# Nanobody substitutions against a Sphingomonadales Hpt domain-containing protein

Target, an Hpt domain-containing protein from Sphingomonadales: MALVRPSASSRRCAMQDVDQQRIAQLLTLLGEERLLALGEQFAAALRDLPTQPPAHIGEILHRLKGSAASLGFPGIAGHLAAAEIGDYQLPQLAGHADGIAPCLLAAIHEASRQR

Starting nanobody, numbered sequentially along the chain: QVQLVESGGGLVQAGGSLRLSCAASGNIFDLNIVGWYRQTPGSQRELVATILRLAFLDAGNTNYVDSVKGRFTISGDNAKNTVYLQMSSLKPEDTAVYYCNLLDLGVGPSETENYWGQGTQVTVSS

Predicted starting complex, target first:
Amino acid sequence: MALVRPSASSRRCAMQDVDQQRIAQLLTLLGEERLLALGEQFAAALRDLPTQPPAHIGEILHRLKGSAASLGFPGIAGHLAAAEIGDYQLPQLAGHADGIAPCLLAAIHEASRQR
Amino acid sequence: QVQLVESGGGLVQAGGSLRLSCAASGNIFDLNIVGWYRQTPGSQRELVATILRLAFLDAGNTNYVDSVKGRFTISGDNAKNTVYLQMSSLKPEDTAVYYCNLLDLGVGPSETENYWGQGTQVTVSS
């Protein structure tokens, strides 16, 4: 039997393509508090994708793609690029939202240990 | 390249208000920090306020230097690619050249450079 799985609020990072070096840079520029707040805003934007007006979805996906890459989530940026051309579904993108905070926390911890 | 144009400066009596605008043009990534700085002759530029922007969001995380808290408000309008500094209850000590700064937090070293406007003069008479 598997041991206790973490709750949603303490979920471990499941993504393997997080850009550690970029997140370390952002940690230096923003500090932990601002970086985590930014992550929550990005996650909220992912959650909202299925409810966005069809007339605006292409622009929103394009802007979120740049934001994902800049925030250190190149895998999600790739999914957003696929969604721009109809090869990835909006609910699947929204499903990544809960993973953002755990992955930022893991990367912040790693950056702090390397200092 | 990114260009920043400040506007809205001028002469105002103490206790008055001004709204500064910083209009950005060029290819800007969606993640950036915009700041207002001010400078008097013979001094270093002083940070006044910042807003951390993720451009699909209506509101950003803001910070202010203590001397302007409660009097100045920084805000953004993503549709116009513009950041504002609303200045109220102005004091003669607020007299300075005000500069807009944009730190583009894009991917890659050449895309993390910050950009400065040419400045706009604010003069508060007593």

All structures and outcomes here are computed predictions, not laboratory measurements.

## Ile33 to Asn, Leu57 to Met, Val107 to Ile

This variant is predicted to destabilize the complex relative to the starting design, which remains the reference. The original side chains, one per CDR, rest against target Leu30, Gln41 and Ala69, respectively. Polar asparagine may suit Leu30 poorly, but the variant has no reliable pose to confirm this.

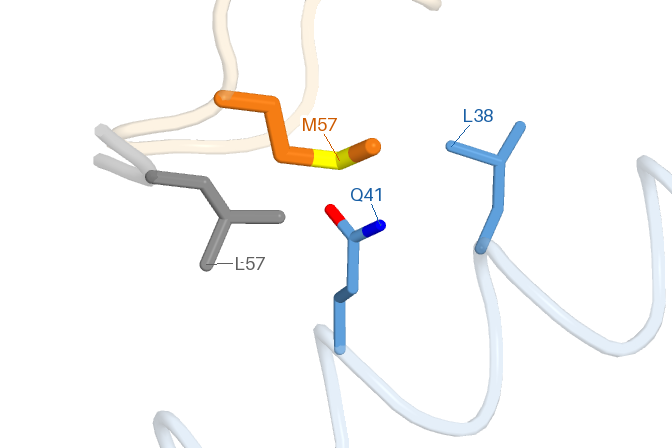
Leu57 to Met near target Leu38 and Gln41, with the old side chain gray, the new one orange and target residues blue. Throughout, dashed lines are the polar contacts of just the one model drawn; the text counts only contacts that most of the models share.

## Leu31 to Phe, Ala55 to Pro, Thr112 to Glu

Together, these substitutions are predicted to destabilize the complex. In the reference, CDR1's Leu31 lies against target Leu38 and Ser70, while Ala55 and Thr112 only graze target Arg63 and Gln25. Phenylalanine could crowd its site and proline could constrain CDR2, though the variant's placement is uncertain.

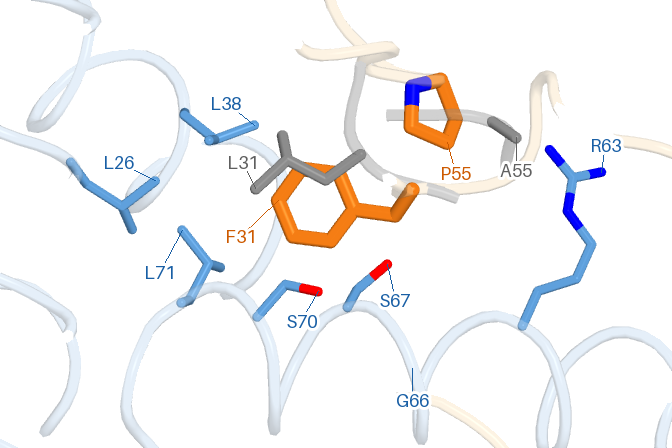
Leu31 to Phe and Ala55 to Pro, with target Leu38, Arg63 and Ser70.

## Ile51 to Val, Leu52 to Phe, Leu54 to Lys

The prediction for these CDR2 substitutions is a destabilized complex. Ile51 is peripheral, but Leu52 and Leu54 both cover target Leu38 and reach target Leu30 and Ser67, respectively. No dependable pose emerges; extra bulk and a buried charge are plausible liabilities.

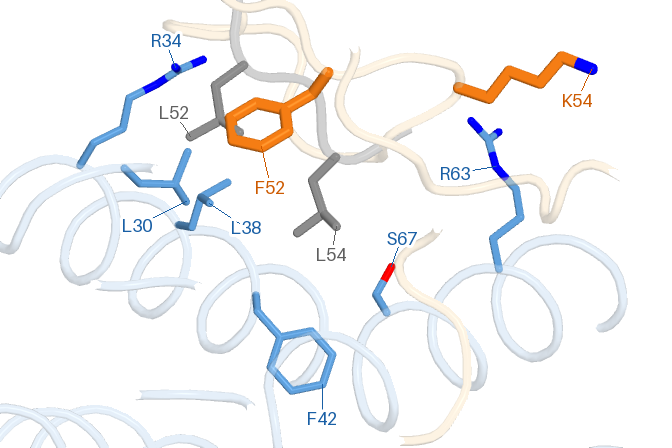
Leu52 to Phe and Leu54 to Lys, with target Leu30, Leu38 and Ser67.

## Leu57 to Phe, Leu105 to Lys, Thr112 to Ala

This combination is predicted to destabilize the complex. In CDR3, the reference's Leu105 contacts target Leu26 and hydrogen-bonds through its backbone to target Arg22. Lysine would bring positive charge near that arginine, but without a trustworthy pose, the other substitutions cannot be excluded as causes.

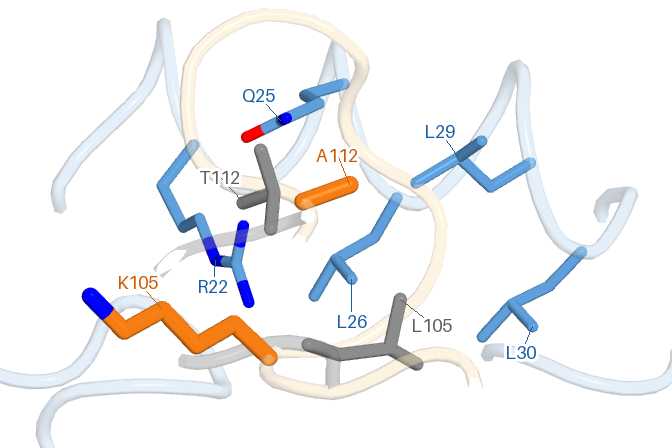
Leu105 to Lys and Thr112 to Ala, overlaid on the earlier design's pose, with target Arg22, Gln25 and Leu26.

## Thr50 to Glu, Leu52 to Asp, Leu57 to Tyr

These CDR2 substitutions leave predicted stability about the same, and the reference stands. Both new acids form salt bridges with target Arg34, while Tyr57 trades target Gln41 for contact with Ala45 and a hydrogen bond to Asp48. However, position 52 leaves target Leu30, and framework Asn61 loses some of its hold on Arg34. Gains and losses may cancel.

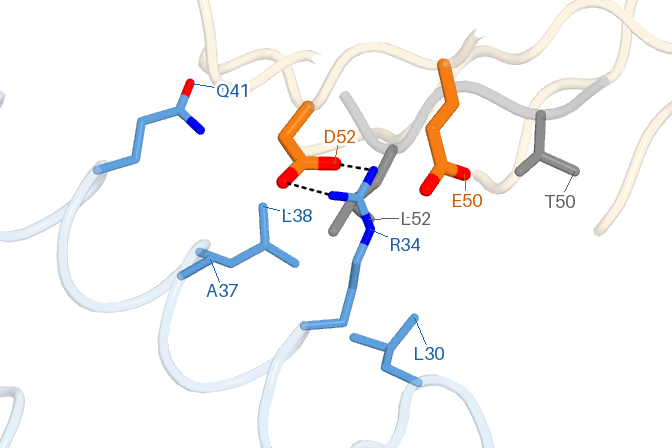
Leu52 to Asp and Thr50 to Glu, with target Leu30, Arg34 and Leu38.

## Phe56 to Ile, Gly108 to Ser, Glu113 to Tyr

This variant is predicted to stabilize the complex and becomes the reference. In CDR2, Phe56 contacts target Phe42, Ala45 and Leu64; Ile56 keeps Leu64 and shifts toward Ile60 and Arg63. A smaller branched side chain may fit this largely nonpolar site better. In CDR3, Ser108 brushes target Arg22 and Gln25, and Tyr113 makes no lasting contact. Their individual contributions are unresolved.

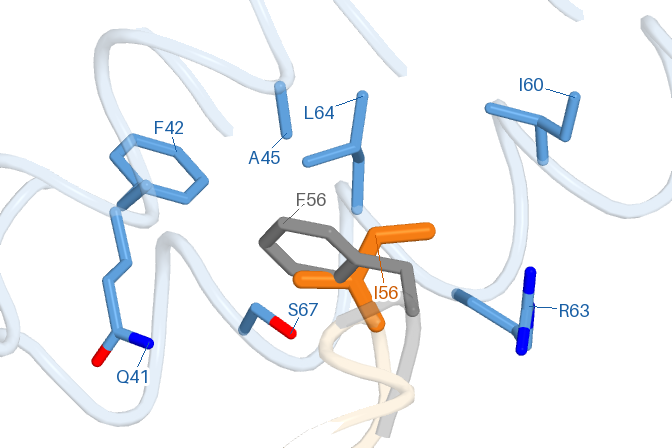
Phe56 to Ile, with target Phe42, Ala45, Ile60, Arg63 and Leu64.

## Leu31 to Pro, Ile33 to Val, Val107 to Pro

Destabilization of the complex is predicted for this set. The reference's Leu31 spans target Leu26, Leu38 and Ser70, Ile33 meets target Leu30, and Val107 makes only glancing contacts. Shortening both CDR1 side chains might weaken their hydrophobic coverage, although the variant cannot be placed with confidence.

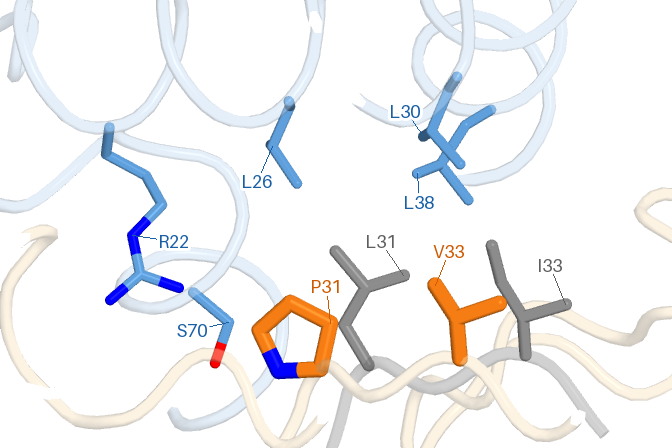
Leu31 to Pro and Ile33 to Val, with target Leu26, Leu30, Leu38 and Ser70.

## Leu52 to Val, Arg53 to Lys, Leu103 to Ile

These substitutions are predicted to stabilize the complex greatly and are carried into the new reference. Val52 keeps target Leu30 and Leu38 while withdrawing from Arg34. In CDR3, Ile103 reaches target Leu29, where Leu103 had no steady contact, and the binder's Ile33 joins it. Position 53 stays clear of the target. Better coverage of Leu29 may explain the gain, but no substitution is tested alone.

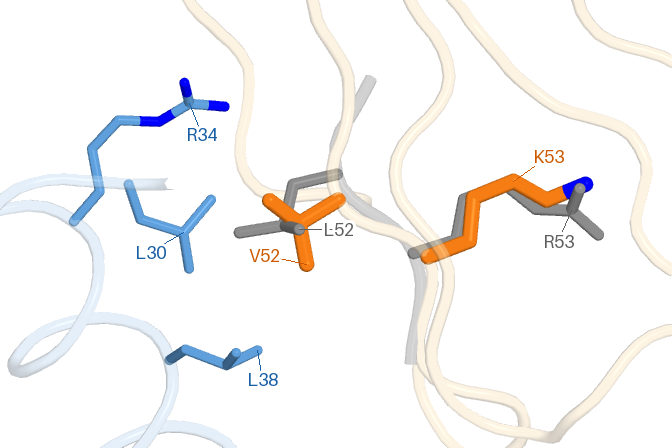
Leu52 to Val and Arg53 to Lys, with target Leu30, Arg34 and Leu38.

## Ala55 to His, Ile56 to Leu, Thr112 to Asp

The complex is predicted to be strongly destabilized. His55 gains a hydrogen bond to target Arg63, Leu56 exchanges target Ala45 for Ile60 and Arg63, and Asp112 swaps a hydrogen bond to target Gln25 for a salt bridge with Arg22. Meanwhile, the binder's Leu31 and Leu105 lose target Leu26 and Leu29, respectively. The new polar contacts may not repay that lost packing.

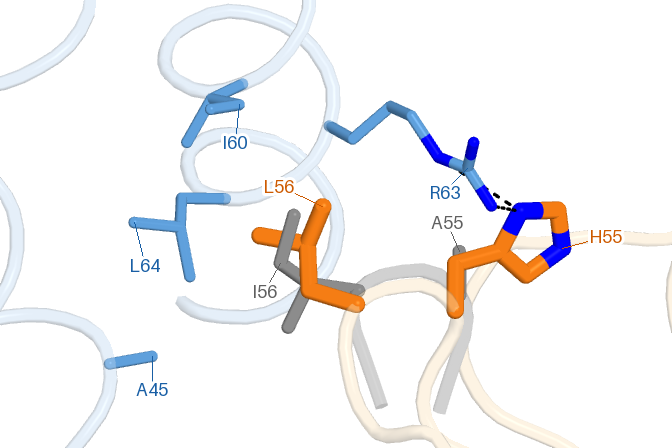
Ile56 to Leu and Ala55 to His, with target Ala45, Ile60, Arg63 and Leu64.

## Val52 to Leu, Ile103 to Gly, Leu105 to Phe

A large destabilization is predicted here. Besides restoring the longer residue at 52, the variant alters both CDR3 side chains resting on target Leu29: one disappears and the other becomes aromatic. That could disrupt the patch, though no reliable pose shows how.

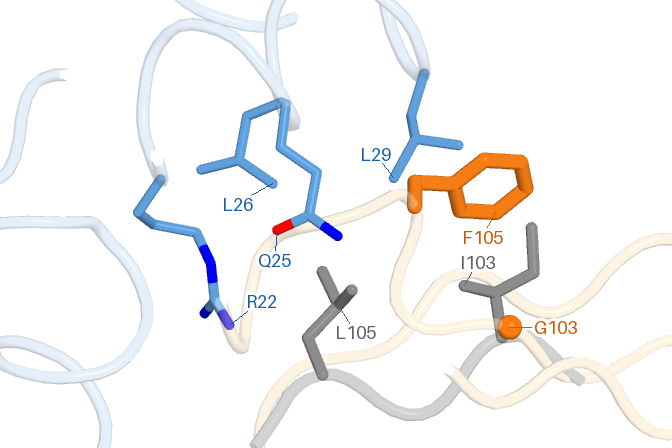
Leu105 to Phe and Ile103 to Gly, overlaid on the earlier design's pose, with target Leu26 and Leu29.

## Ile33 to Leu, Leu105 to Gln, Pro109 to Ala

This variant is predicted to destabilize the complex severely. In the reference, Ile33 and Leu105 share target Leu29, and Pro109 rests on target Gln21 and Arg22. Altered branching, added polarity and a looser CDR3 could each matter; the pose is too uncertain to distinguish them.

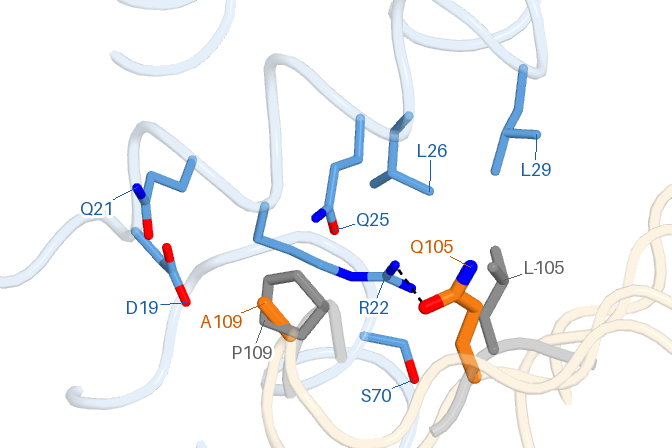
Leu105 to Gln and Pro109 to Ala, with target Gln21, Arg22 and Leu29.

## Leu31 to Met, Ile51 to Leu, Leu54 to Pro

These substitutions are predicted to leave the complex far less stable. Met31 keeps target Ser70 but trades Leu26 for Leu38, and position 51 still only skims target Arg34. Pro54 retains target Leu38 but loses Ser67 and Leu71, while the binder's Leu105 leaves target Leu29. Thinner hydrophobic coverage is a plausible cause.

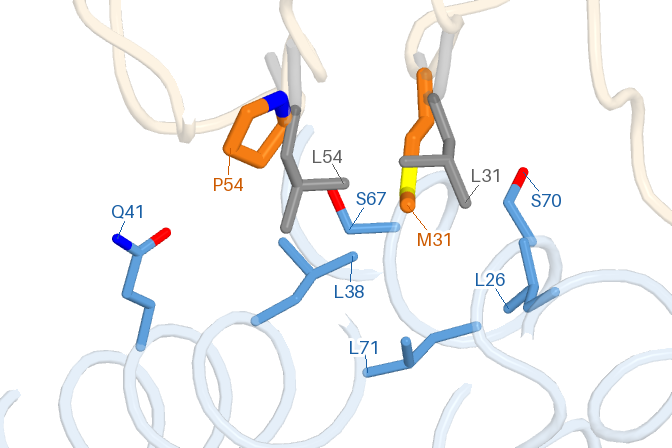
Leu31 to Met and Leu54 to Pro, with target Leu26, Leu38, Ser67, Ser70 and Leu71.

## Val52 to Trp, Ile56 to Leu, Ile103 to Tyr

The model predicts a sharply destabilized complex. Large aromatics replace compact residues that face target Leu30 and Leu38 (position 52) and Leu29 (position 103), and the branching changes beside target Leu64. Crowding is possible, but there is no dependable pose to inspect.

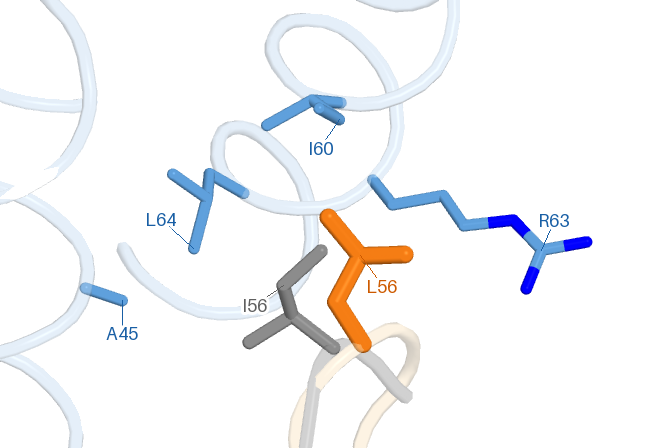
Ile56 to Leu, with target Ala45, Ile60, Arg63 and Leu64.

## Val107 to Pro

Alone, this substitution is predicted to stabilize the complex, and it enters the reference. Like valine, proline touches the target only lightly, here at Asp19, Ala69 and Ser70. Its neighbors change more: Leu105 gains packing on target Arg22 and a backbone hydrogen bond to Ser70, and Pro109 reaches target Asp19, although Asn61 and Thr112 each lose a hydrogen bond. Proline may shape CDR3 favorably. The earlier loss with Pro107 therefore probably reflects the accompanying CDR1 substitutions or the different background.

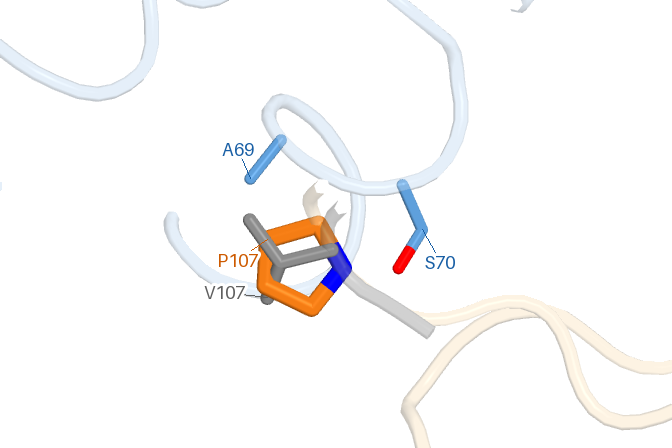
Val107 to Pro, with target Ala69 and Ser70.

## Thr50 to Gln, Val52 to Ile, Leu105 to Gln

This set is predicted to destabilize the complex substantially. Gln50 preserves the hydrogen bond to target Arg34, and Ile52 adds packing there, but framework Asn61 loses a hydrogen bond to it. Gln105 still meets target Arg22 and Leu29 yet loses the backbone bond to Ser70. A polar amide may be a poor partner for Leu29, though its effect is not isolated.

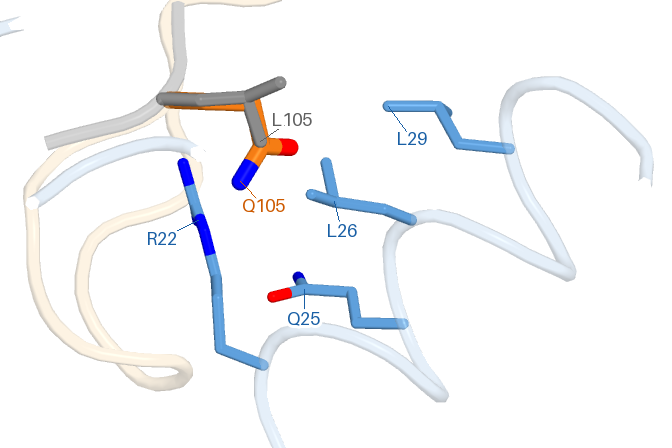
Leu105 to Gln, with target Arg22, Gln25, Leu26 and Leu29.

## The resulting design and what the target favors

The best design carries Val52, Lys53, Ile56, Ile103, Pro107, Ser108 and Tyr113. Its interface is confidently modelled, and the complex is predicted to be far more stable than the starting one.

Final sequence: QVQLVESGGGLVQAGGSLRLSCAASGNIFDLNIVGWYRQTPGSQRELVATIVKLAILDAGNTNYVDSVKGRFTISGDNAKNTVYLQMSSLKPEDTAVYYCNLIDLGPSPSETYNYWGQGTQVTVSS

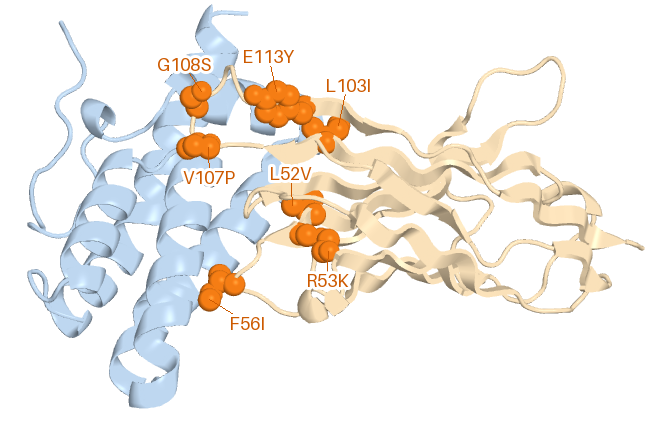
The final complex, with the target pale blue, the binder pale orange and side chains that differ from the start as orange spheres.

The predictions favor aliphatic side chains over the target's helical leucines: binder Leu31 on Leu26 and Leu71, Ile33 on Leu29 and Leu30, Val52 and Leu54 on Leu38, Ile56 on Leu64, and Ile103 and Leu105 on Leu29. Around this core, they favor hydrogen bonds from binder Thr50 and Asn61 to target Arg34, and a CDR3 containing Pro107 whose backbone bonds to target Arg22, Gln25 and Ser70.

They discourage aromatics at binder positions 31, 52, 103 and 105, proline at 31 or 54, lysine at 54, and polar residues at 33 or 105. Added salt bridges bring no predicted net gain in the variants that form them. Only Pro107 is tested alone, so the other preferences are inferences from combined substitutions.